Q: The target is phosphomannomutase from Campylobacterales: MKRIIIEDKIFELSQIKQLYPAVEVFTGINDEVTQISLEWMDMESKGRVEVKRYAIFIVFKDDAKISFYYESREKLNIALKNIILK

The starting nanobody is: QVQLVESGGGLVQAGGSLRLSCAASGLTSSITPMAWFRRAPGKEREFVAAISWSGGSTYYADSVKGRFTISRDHAKNTVSLQMNSLRPEDTAVYYCAAHRSHYSGRPSDGPPTTYWGQGTRVTVSA

Backbone model:
């Protein structure tokens, strides 16, 4: 049975549908917030969008969701490096 | 299914002009901005130009500012790149890209995804 450890929380890998990092950004249309990929942020949006926060999202097979939020790209990068797969 | 189709590439002499077009299908009304990227032989793909969510703001790589103009036709769901004063170093395969965003906190079909066209080759001869 494989497990994944994120921020000292343990999850059963078999129960995870999706696990991905993202950036929450303001669209500039009223108060709308959306999420974009790290790749898009790095290629297109370097300093041109207003970042709300960085995140790791987990979506489980029953559609439950857990979010981890980070105030900076550096803290997100550290969190990603610290993910443990057993 | 999202599809992006580029057109308008070709061979042109230095100092000449080309206009690229990208037709998008399968995108929703909450579409994120579209952009142009390029890849020269032996190099990594690099950013060229983008147009914002609202359609009012444009962004350019420093190497193309003043020479290239990105524009968007919302009714036809197309983006174009007018390339003037072309130089041999502009030689590359040019790719249209679109980024599908999802609202935060909602179950989705997948993470935010960048969709790429097949590319159109631009060759600028001396």
């Amino acid at each position: 049975m494989k497990r994944i450890i994120i921020e000292d929380k343990i999850f059963e890998l078999s129960q995870i549908k999706q696990l991905y990092p993202a950036v929450e950004v303001f669209t500039g249309i009223n108060d709308e917030v959306t999420q974009i990929s790290l790749e898009w942020m790095d290629m297109e949006s370097k300093g041109r969008v207003e970042v709300k926060r960085y995140a790791i999202f987990i979506v489980f097979k029953d559609d439950a969701k857990i979010s981890f939020y980070y105030e900076s790209r550096e803290k997100l990068n550290i969190a990603l490096k610290n993910i443990i797969l057993k | 299914q999202v599809q992006l189709v580029e057109s308008g590439g070709g061979l042109v002499q230095a100092g000449g002009s080309l206009r690229l077009s990208c037709a998008a299908s399968g995108l929703t009304s909450s579409i994120t901005p579209m952009a142009w990227f390029r890849r020269a032989p032996g190099k990594e793909r690099e950013f060229v130009a983008a147009i914002s969510w609202s359609g009012g703001s444009t962004y350019y790589a420093d190497s193309v500012k003043g020479r290239f103009t990105i524009s968007r036709d919302h009714a036809k769901n197309t983006v174009s790149l007018q390339m003037n004063s072309l130089r041999p170093e502009d030689t590359a395969v040019y790719y249209c890209a679109a980024h599908r965003s999802h609202y935060s906190g909602r179950p989705s079909d997948g993470p935010p995804t960048t969709y790429w066209g097949q590319g159109t080759r631009v060759t600028v001869s001396a």

A: Every structure and outcome here reflects a computed prediction of the interface, with nothing measured at the bench.

Q: Numbering each chain sequentially, would swapping the starting nanobody for its P33S+H102L variant improve binding?

A: Yes, it is a predicted improvement and becomes the running best. In CDR1, S33 rests against the target's W40 as proline did. In CDR3, L102 keeps histidine's backbone hydrogen bonds to target T34 and Q35. Binder Y103 gains contact with target T34, while binder S104 loses its hydrogen bond to target E24. Neither substitution can be credited alone.

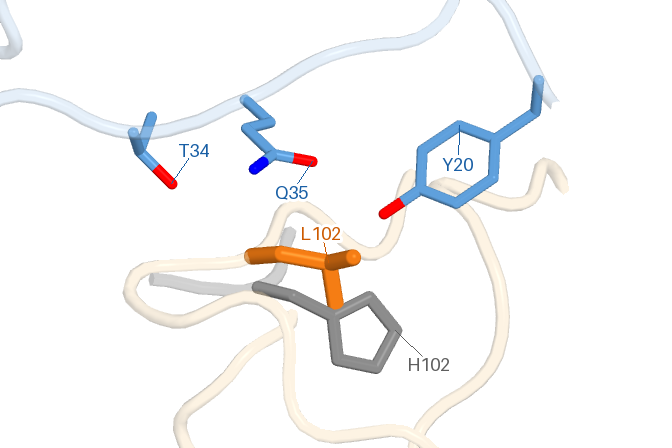
H102L is shown with the old side chain gray, the new one orange, and target Y20, T34 and Q35 blue. Only one of the repeated predictions is pictured each time, with dashes for its possible hydrogen bonds; the text counts only contacts that most of the models share.

Q: Does P112A+T113E make the binder stick better?

A: No, predicted binding is far worse, and the variant has no reliable placement on the target. In CDR3, P112 nestles among target Y20, Q35, I36 and S37, whereas T113 has no lasting contact. Losing the rigid proline ring is a plausible cause, though the added charge may contribute.

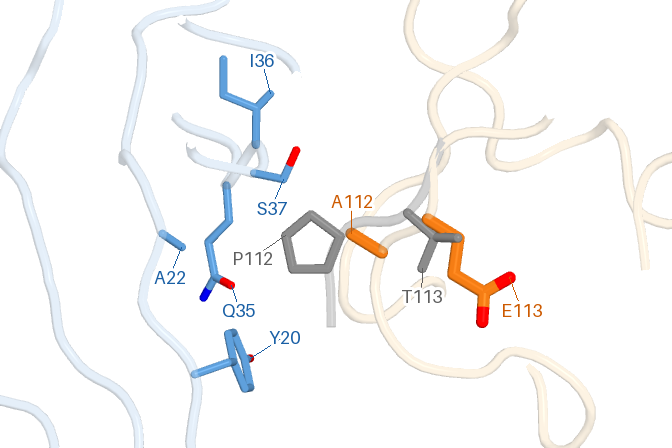
P112A+T113E is overlaid on the earlier pose, beside target Y20, A22, Q35, I36 and S37.

Q: Does H99E render the binder less effective?

A: No, it is modelled as about equally effective, so the running best stays. H99 in CDR3 lies against target I36, S37 and W40 and hydrogen-bonds to the S37 backbone. Glutamate preserves most of this and adds a bond to the S37 side chain. Binder T114 gains contacts with target S37 and E39, perhaps offset by binder F37 and A97 losing touch with W40.

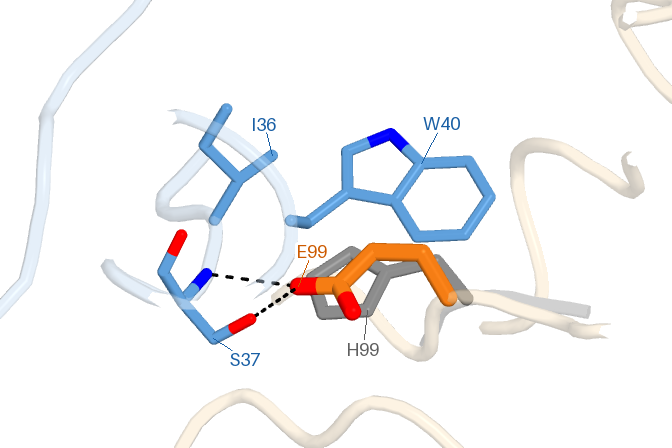
H99E is shown with target I36, S37 and W40.

Q: How would R106L+G110L change the interaction?

A: It is predicted to weaken it greatly, leaving no trustworthy bound arrangement. These CDR3 residues only graze the target, R106 at K65 and G110 at Q18, so direct contacts explain little. Glycine allows backbone angles that leucine disfavors, so the loop's shape may suffer.

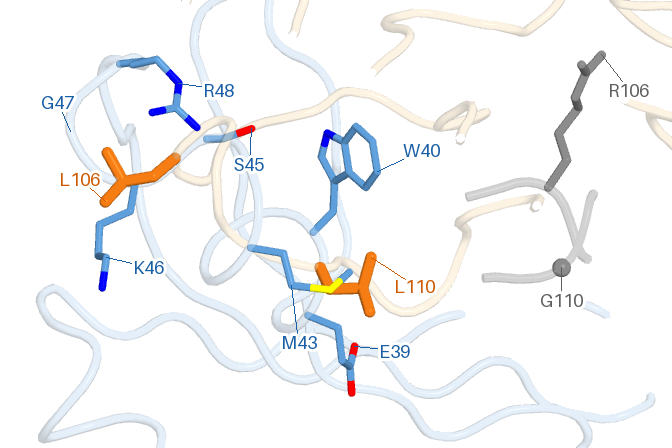
R106L+G110L is overlaid on the earlier pose, with target residues including E39, W40, M43 and R48.

Q: Relative to the running best, is H99M a tighter or a looser binder?

A: Much looser in the prediction, with no dependable docking. Methionine's side chain cannot replace histidine's hydrogen bond to the backbone of target S37, which may leave a polar group buried without a partner.

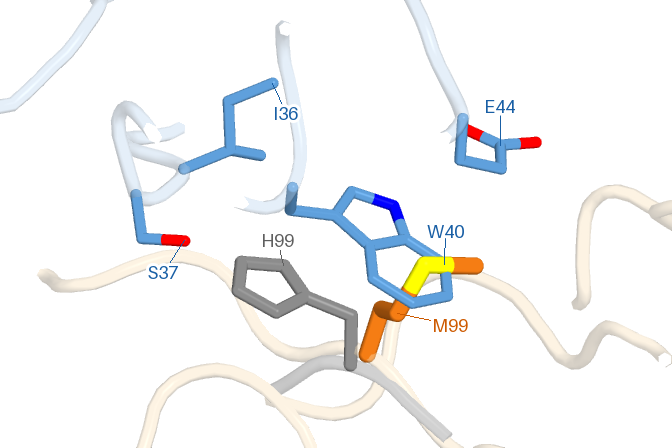
H99M is overlaid on the earlier pose, beside target I36, S37, W40 and E44.

Q: Would trading the running best for T32Y be an improvement?

A: Yes, predicted binding improves, and T32Y is carried forward. Neither threonine nor tyrosine at this CDR1 position holds a steady target contact here. Hydrogen bonds appear elsewhere, from binder Y59 to target R48 and from binder S104 to target E24, so the benefit may be indirect.

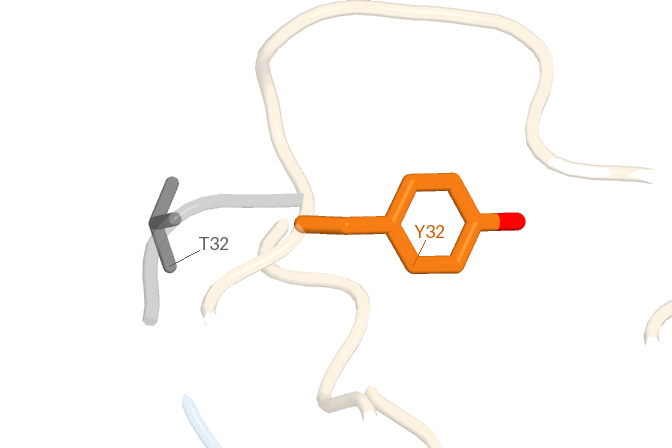
T32Y is shown with no target residue near enough to draw.

Q: In your view, does S52R+L102S help the binder hold on?

A: Yes, it improves modelled binding and becomes the running best. In CDR2, S52 has no steady partner, but the long, positive arginine forms a salt bridge with target E44 and a hydrogen bond to the backbone of target R48. S102 keeps the backbone pairing with target Q35, trades leucine's packing for a hydrogen bond to that residue, and bonds through its backbone to target T34. Binder Y32 now also settles against target V25, T34 and I36, although binder Y59 loses its bond to R48. The charge pairing is an attractive explanation, but no variant isolates it.

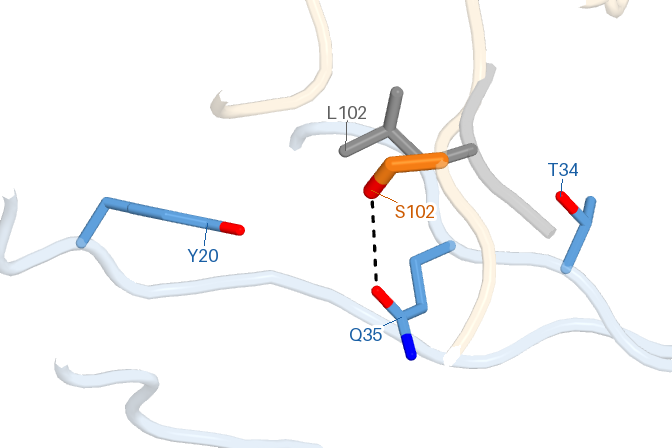
L102S is shown with target Y20, T34 and Q35.

Q: Is the binder less effective with H99L+P112A?

A: Yes, far less by prediction, and no convincing complex forms. Both original residues touch target I36 and S37. Leucine cannot supply histidine's hydrogen bond, and alanine offers target Y20 less surface than proline. Either loss could be responsible.

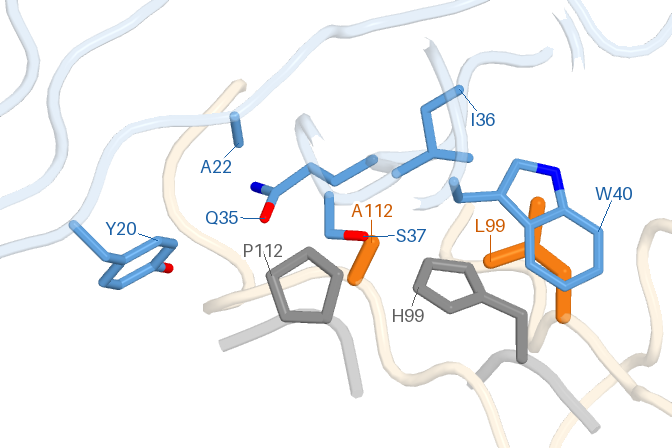
H99L+P112A is shown with target Y20, A22, Q35, I36, S37 and W40.

Q: What would S102T do to the interaction?

A: It is expected to change little, so S102 stays. Threonine retains the hydroxyl and the same hydrogen bonds to target T34 and Q35. Binder S104 loses its bond to Q35 at no evident cost.

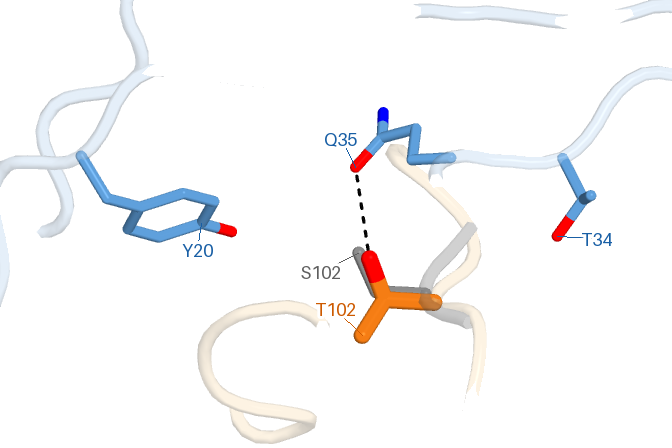
S102T is shown with target Y20, T34 and Q35.

Q: Does H99N bind more tightly or more loosely than the running best?

A: Far more loosely, according to the prediction. Yet asparagine still touches target I36 and W40, keeps the bond to the S37 backbone and adds one to its side chain. Elsewhere some contacts are gained, but binder S33 loses its hydrogen bond to W40, and binder F37 and A50 part from target W40 and E44, respectively. Glutamate makes the same local contacts without penalty in an earlier design, so those contacts don't explain the drop.

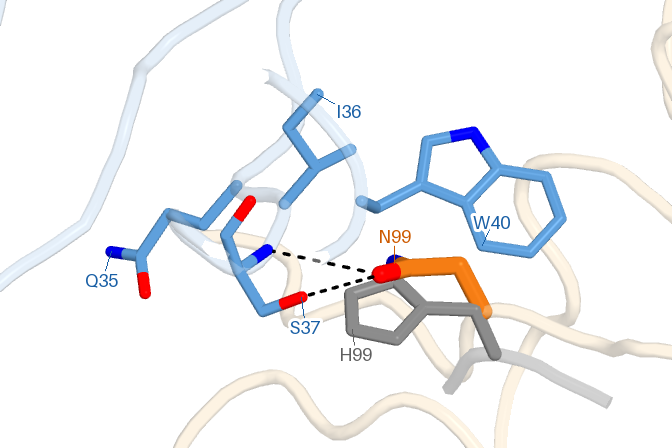
H99N is shown with target Q35, I36, S37 and W40.

Q: Would switching to G55N improve on the running best?

A: No, it is predicted to be a lateral move and is not kept. G55 in CDR2 skims target I29, and asparagine only brushes T27, G28 and I29. Binder S54 gains a hydrogen bond to the target's T27 backbone, but at the rim such a bond may merely replace one to water.

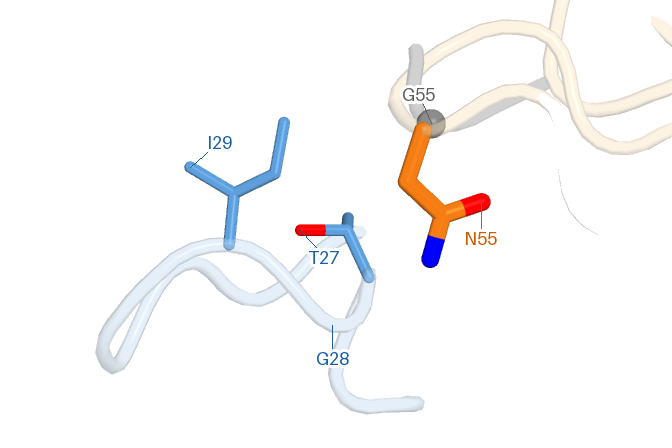
G55N is shown with target T27, G28 and I29.

Q: Does Y59F+S101H make the nanobody stick better?

A: No, computed binding stays roughly level, and the running best stands. Without its hydroxyl, CDR2 residue 59 no longer rests steadily on target R48. In CDR3, histidine at 101 both touches and hydrogen-bonds to target T34, as serine does.

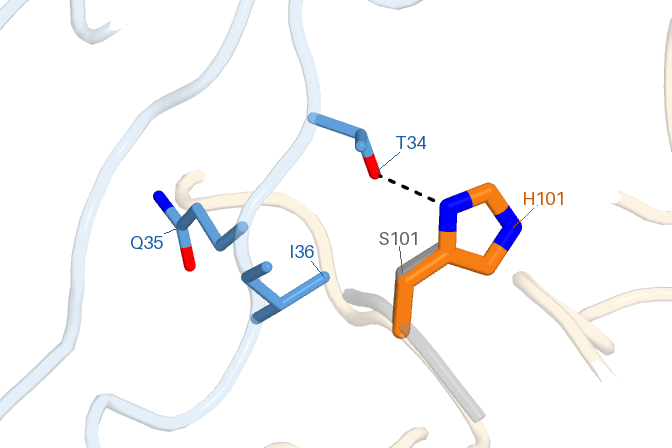
S101H is shown with target T34, Q35 and I36.

Q: Does S101H+S102T make it a less effective binder?

A: No, it is predicted to be about as effective, and neither substitution is adopted. H101 again keeps the bond to target T34. T102 holds its backbone bonds, while its side chain now simply leans on target Q35. Binder R52 loses its bond to the target's R48 backbone without apparent harm.

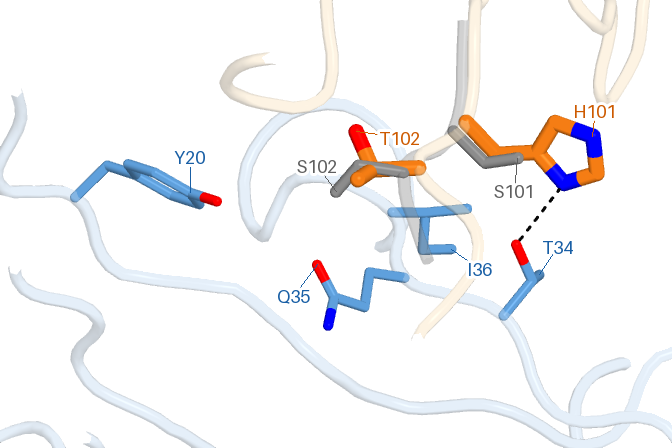
S101H+S102T is shown with target Y20, T34, Q35 and I36.

Q: How would S54A+S102A affect the interaction?

A: The prediction shows little change, so both serines stay. CDR2 residue 54 scarcely reaches target I29 either way. A102 loses the hydroxyl's bond to target Q35, and binder S104 lets go of Q35 too, but the backbone bonds persist. This suggests that position 102 works mainly through its backbone.

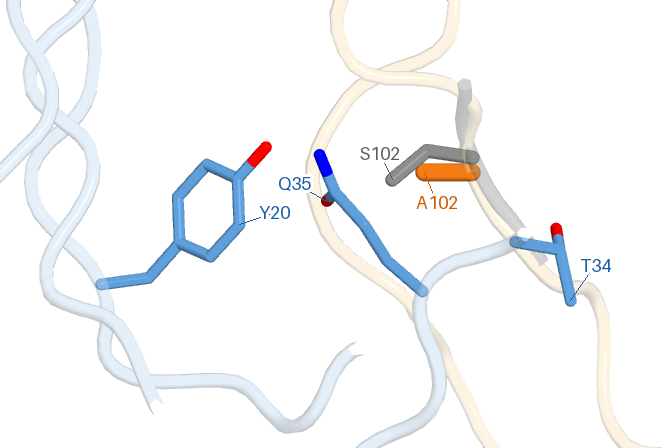
S102A is shown with target Y20, T34 and Q35.

Q: Is P107T tighter or looser than the running best?

A: Neither; predicted affinity is about the same, and proline stays. P107 in CDR3 lightly brushes target V59 and D63. Threonine sits more firmly against V59, apparently too small a gain to matter.

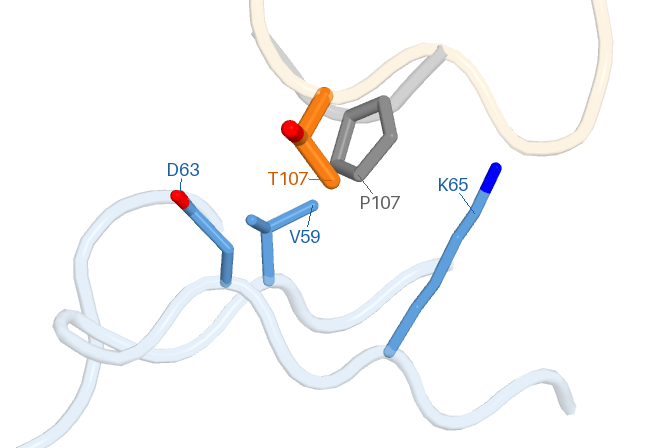
P107T is shown with target V59, D63 and K65.

Q: Would replacing the running best with P111W be a step up?

A: No, it is a predicted setback. Both side chains lie against target Y20, so the contacts don't explain it. Proline may help shape CDR3 beside binder P112 in a way that bulky tryptophan cannot.

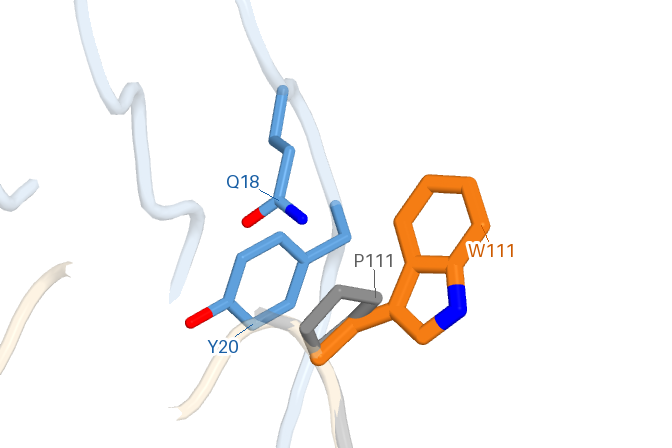
P111W is shown with target Q18 and Y20.

Q: Does Y59V+S101V give a better grip on the target?

A: No, modelled binding is far worse. The binder's V59 still touches target R48, and V101 still touches target T34 but loses the hydrogen bond to it. Binder Y103 also loses its bond to target E32. Since serine and histidine both bond to T34, position 101 may need a polar group, though losing the aromatic ring at 59 could matter too.

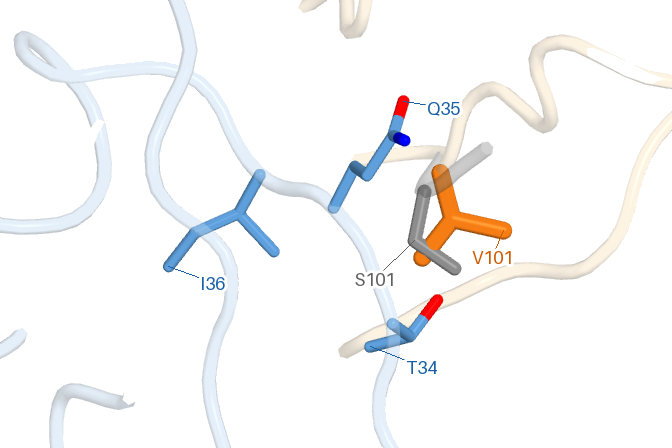
S101V is shown with target T34, Q35 and I36.

Q: Does H99W leave the binder less effective?

A: Yes, much less in the prediction, with no credible binding position. Tryptophan can donate a hydrogen bond, but is probably too large for histidine's place among target I36, S37 and W40.

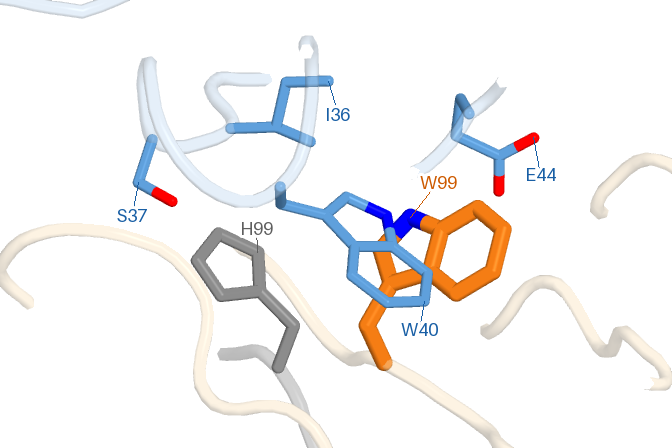
H99W is shown with target I36, S37, W40 and E44.

Q: How would G55L+G110A alter the interaction?

A: It is expected to weaken it sharply, leaving the binder's placement uncertain. G55 only skims target I29, and G110 target Q18 and Y20, so backbone shape is a likelier cause than lost contacts. Position 55 tolerates asparagine, and both variants that replace G110 fare badly, which points toward G110 without isolating it.

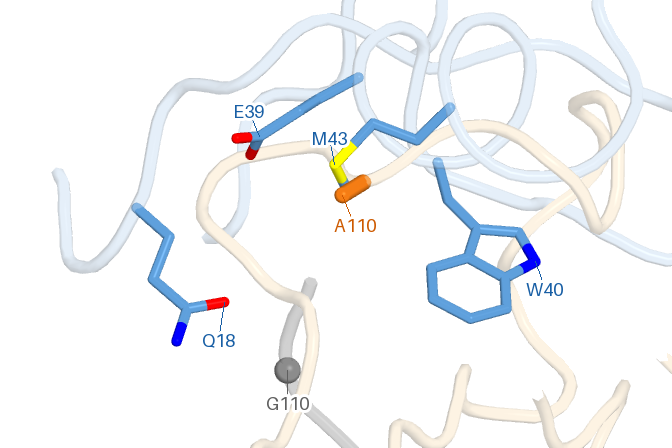
G110A is overlaid on the earlier pose, with target Q18, E39, W40 and M43.

Q: Which design is best overall?

A: The one carrying T32Y+P33S+S52R+H102S relative to the start, which it far outranks in predicted binding. Its interface is modelled with confidence, and its sequence is: QVQLVESGGGLVQAGGSLRLSCAASGLTSSIYSMAWFRRAPGKEREFVAAIRWSGGSTYYADSVKGRFTISRDHAKNTVSLQMNSLRPEDTAVYYCAAHRSSYSGRPSDGPPTTYWGQGTRVTVSA

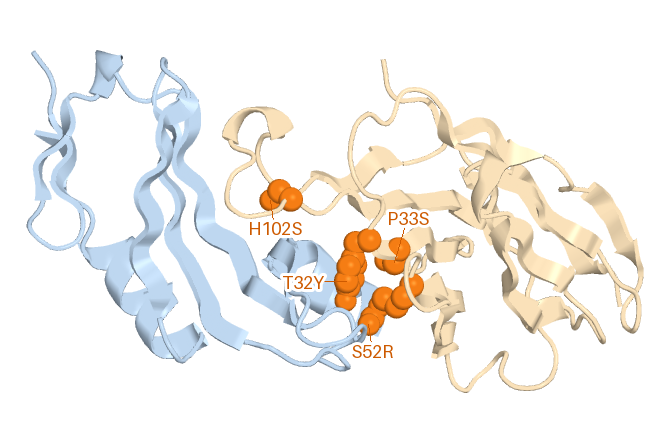
The whole final complex is shown with the target pale blue, the binder pale orange, and side chains that differ from the start as orange spheres.

Q: What does this target want from a binder?

A: The predictions favor a CDR3 fitted along target residues 32 to 37. Binder H99 sits among I36, S37 and W40, with glutamate the only tolerated replacement among those tried. Binder position 101 appears to want a hydrogen-bonding partner for T34, position 102 supplies backbone bonds and accepts serine, threonine or alanine, and Y103 bonds to target E32. Prolines at 111 and 112 cover target Y20.

Around the target's helix, the favored design places Y32 and S33 against W40, framework F37 and W116 against M43, and positive R52 opposite E44. Modest changes at binder positions 54, 55 and 107 make little predicted difference. The predictions disfavor hydrophobic residues or asparagine at 99 and tryptophan at 111. On the evidence of paired substitutions only, they also argue against replacing G110 or P112, or putting valines at 59 and 101.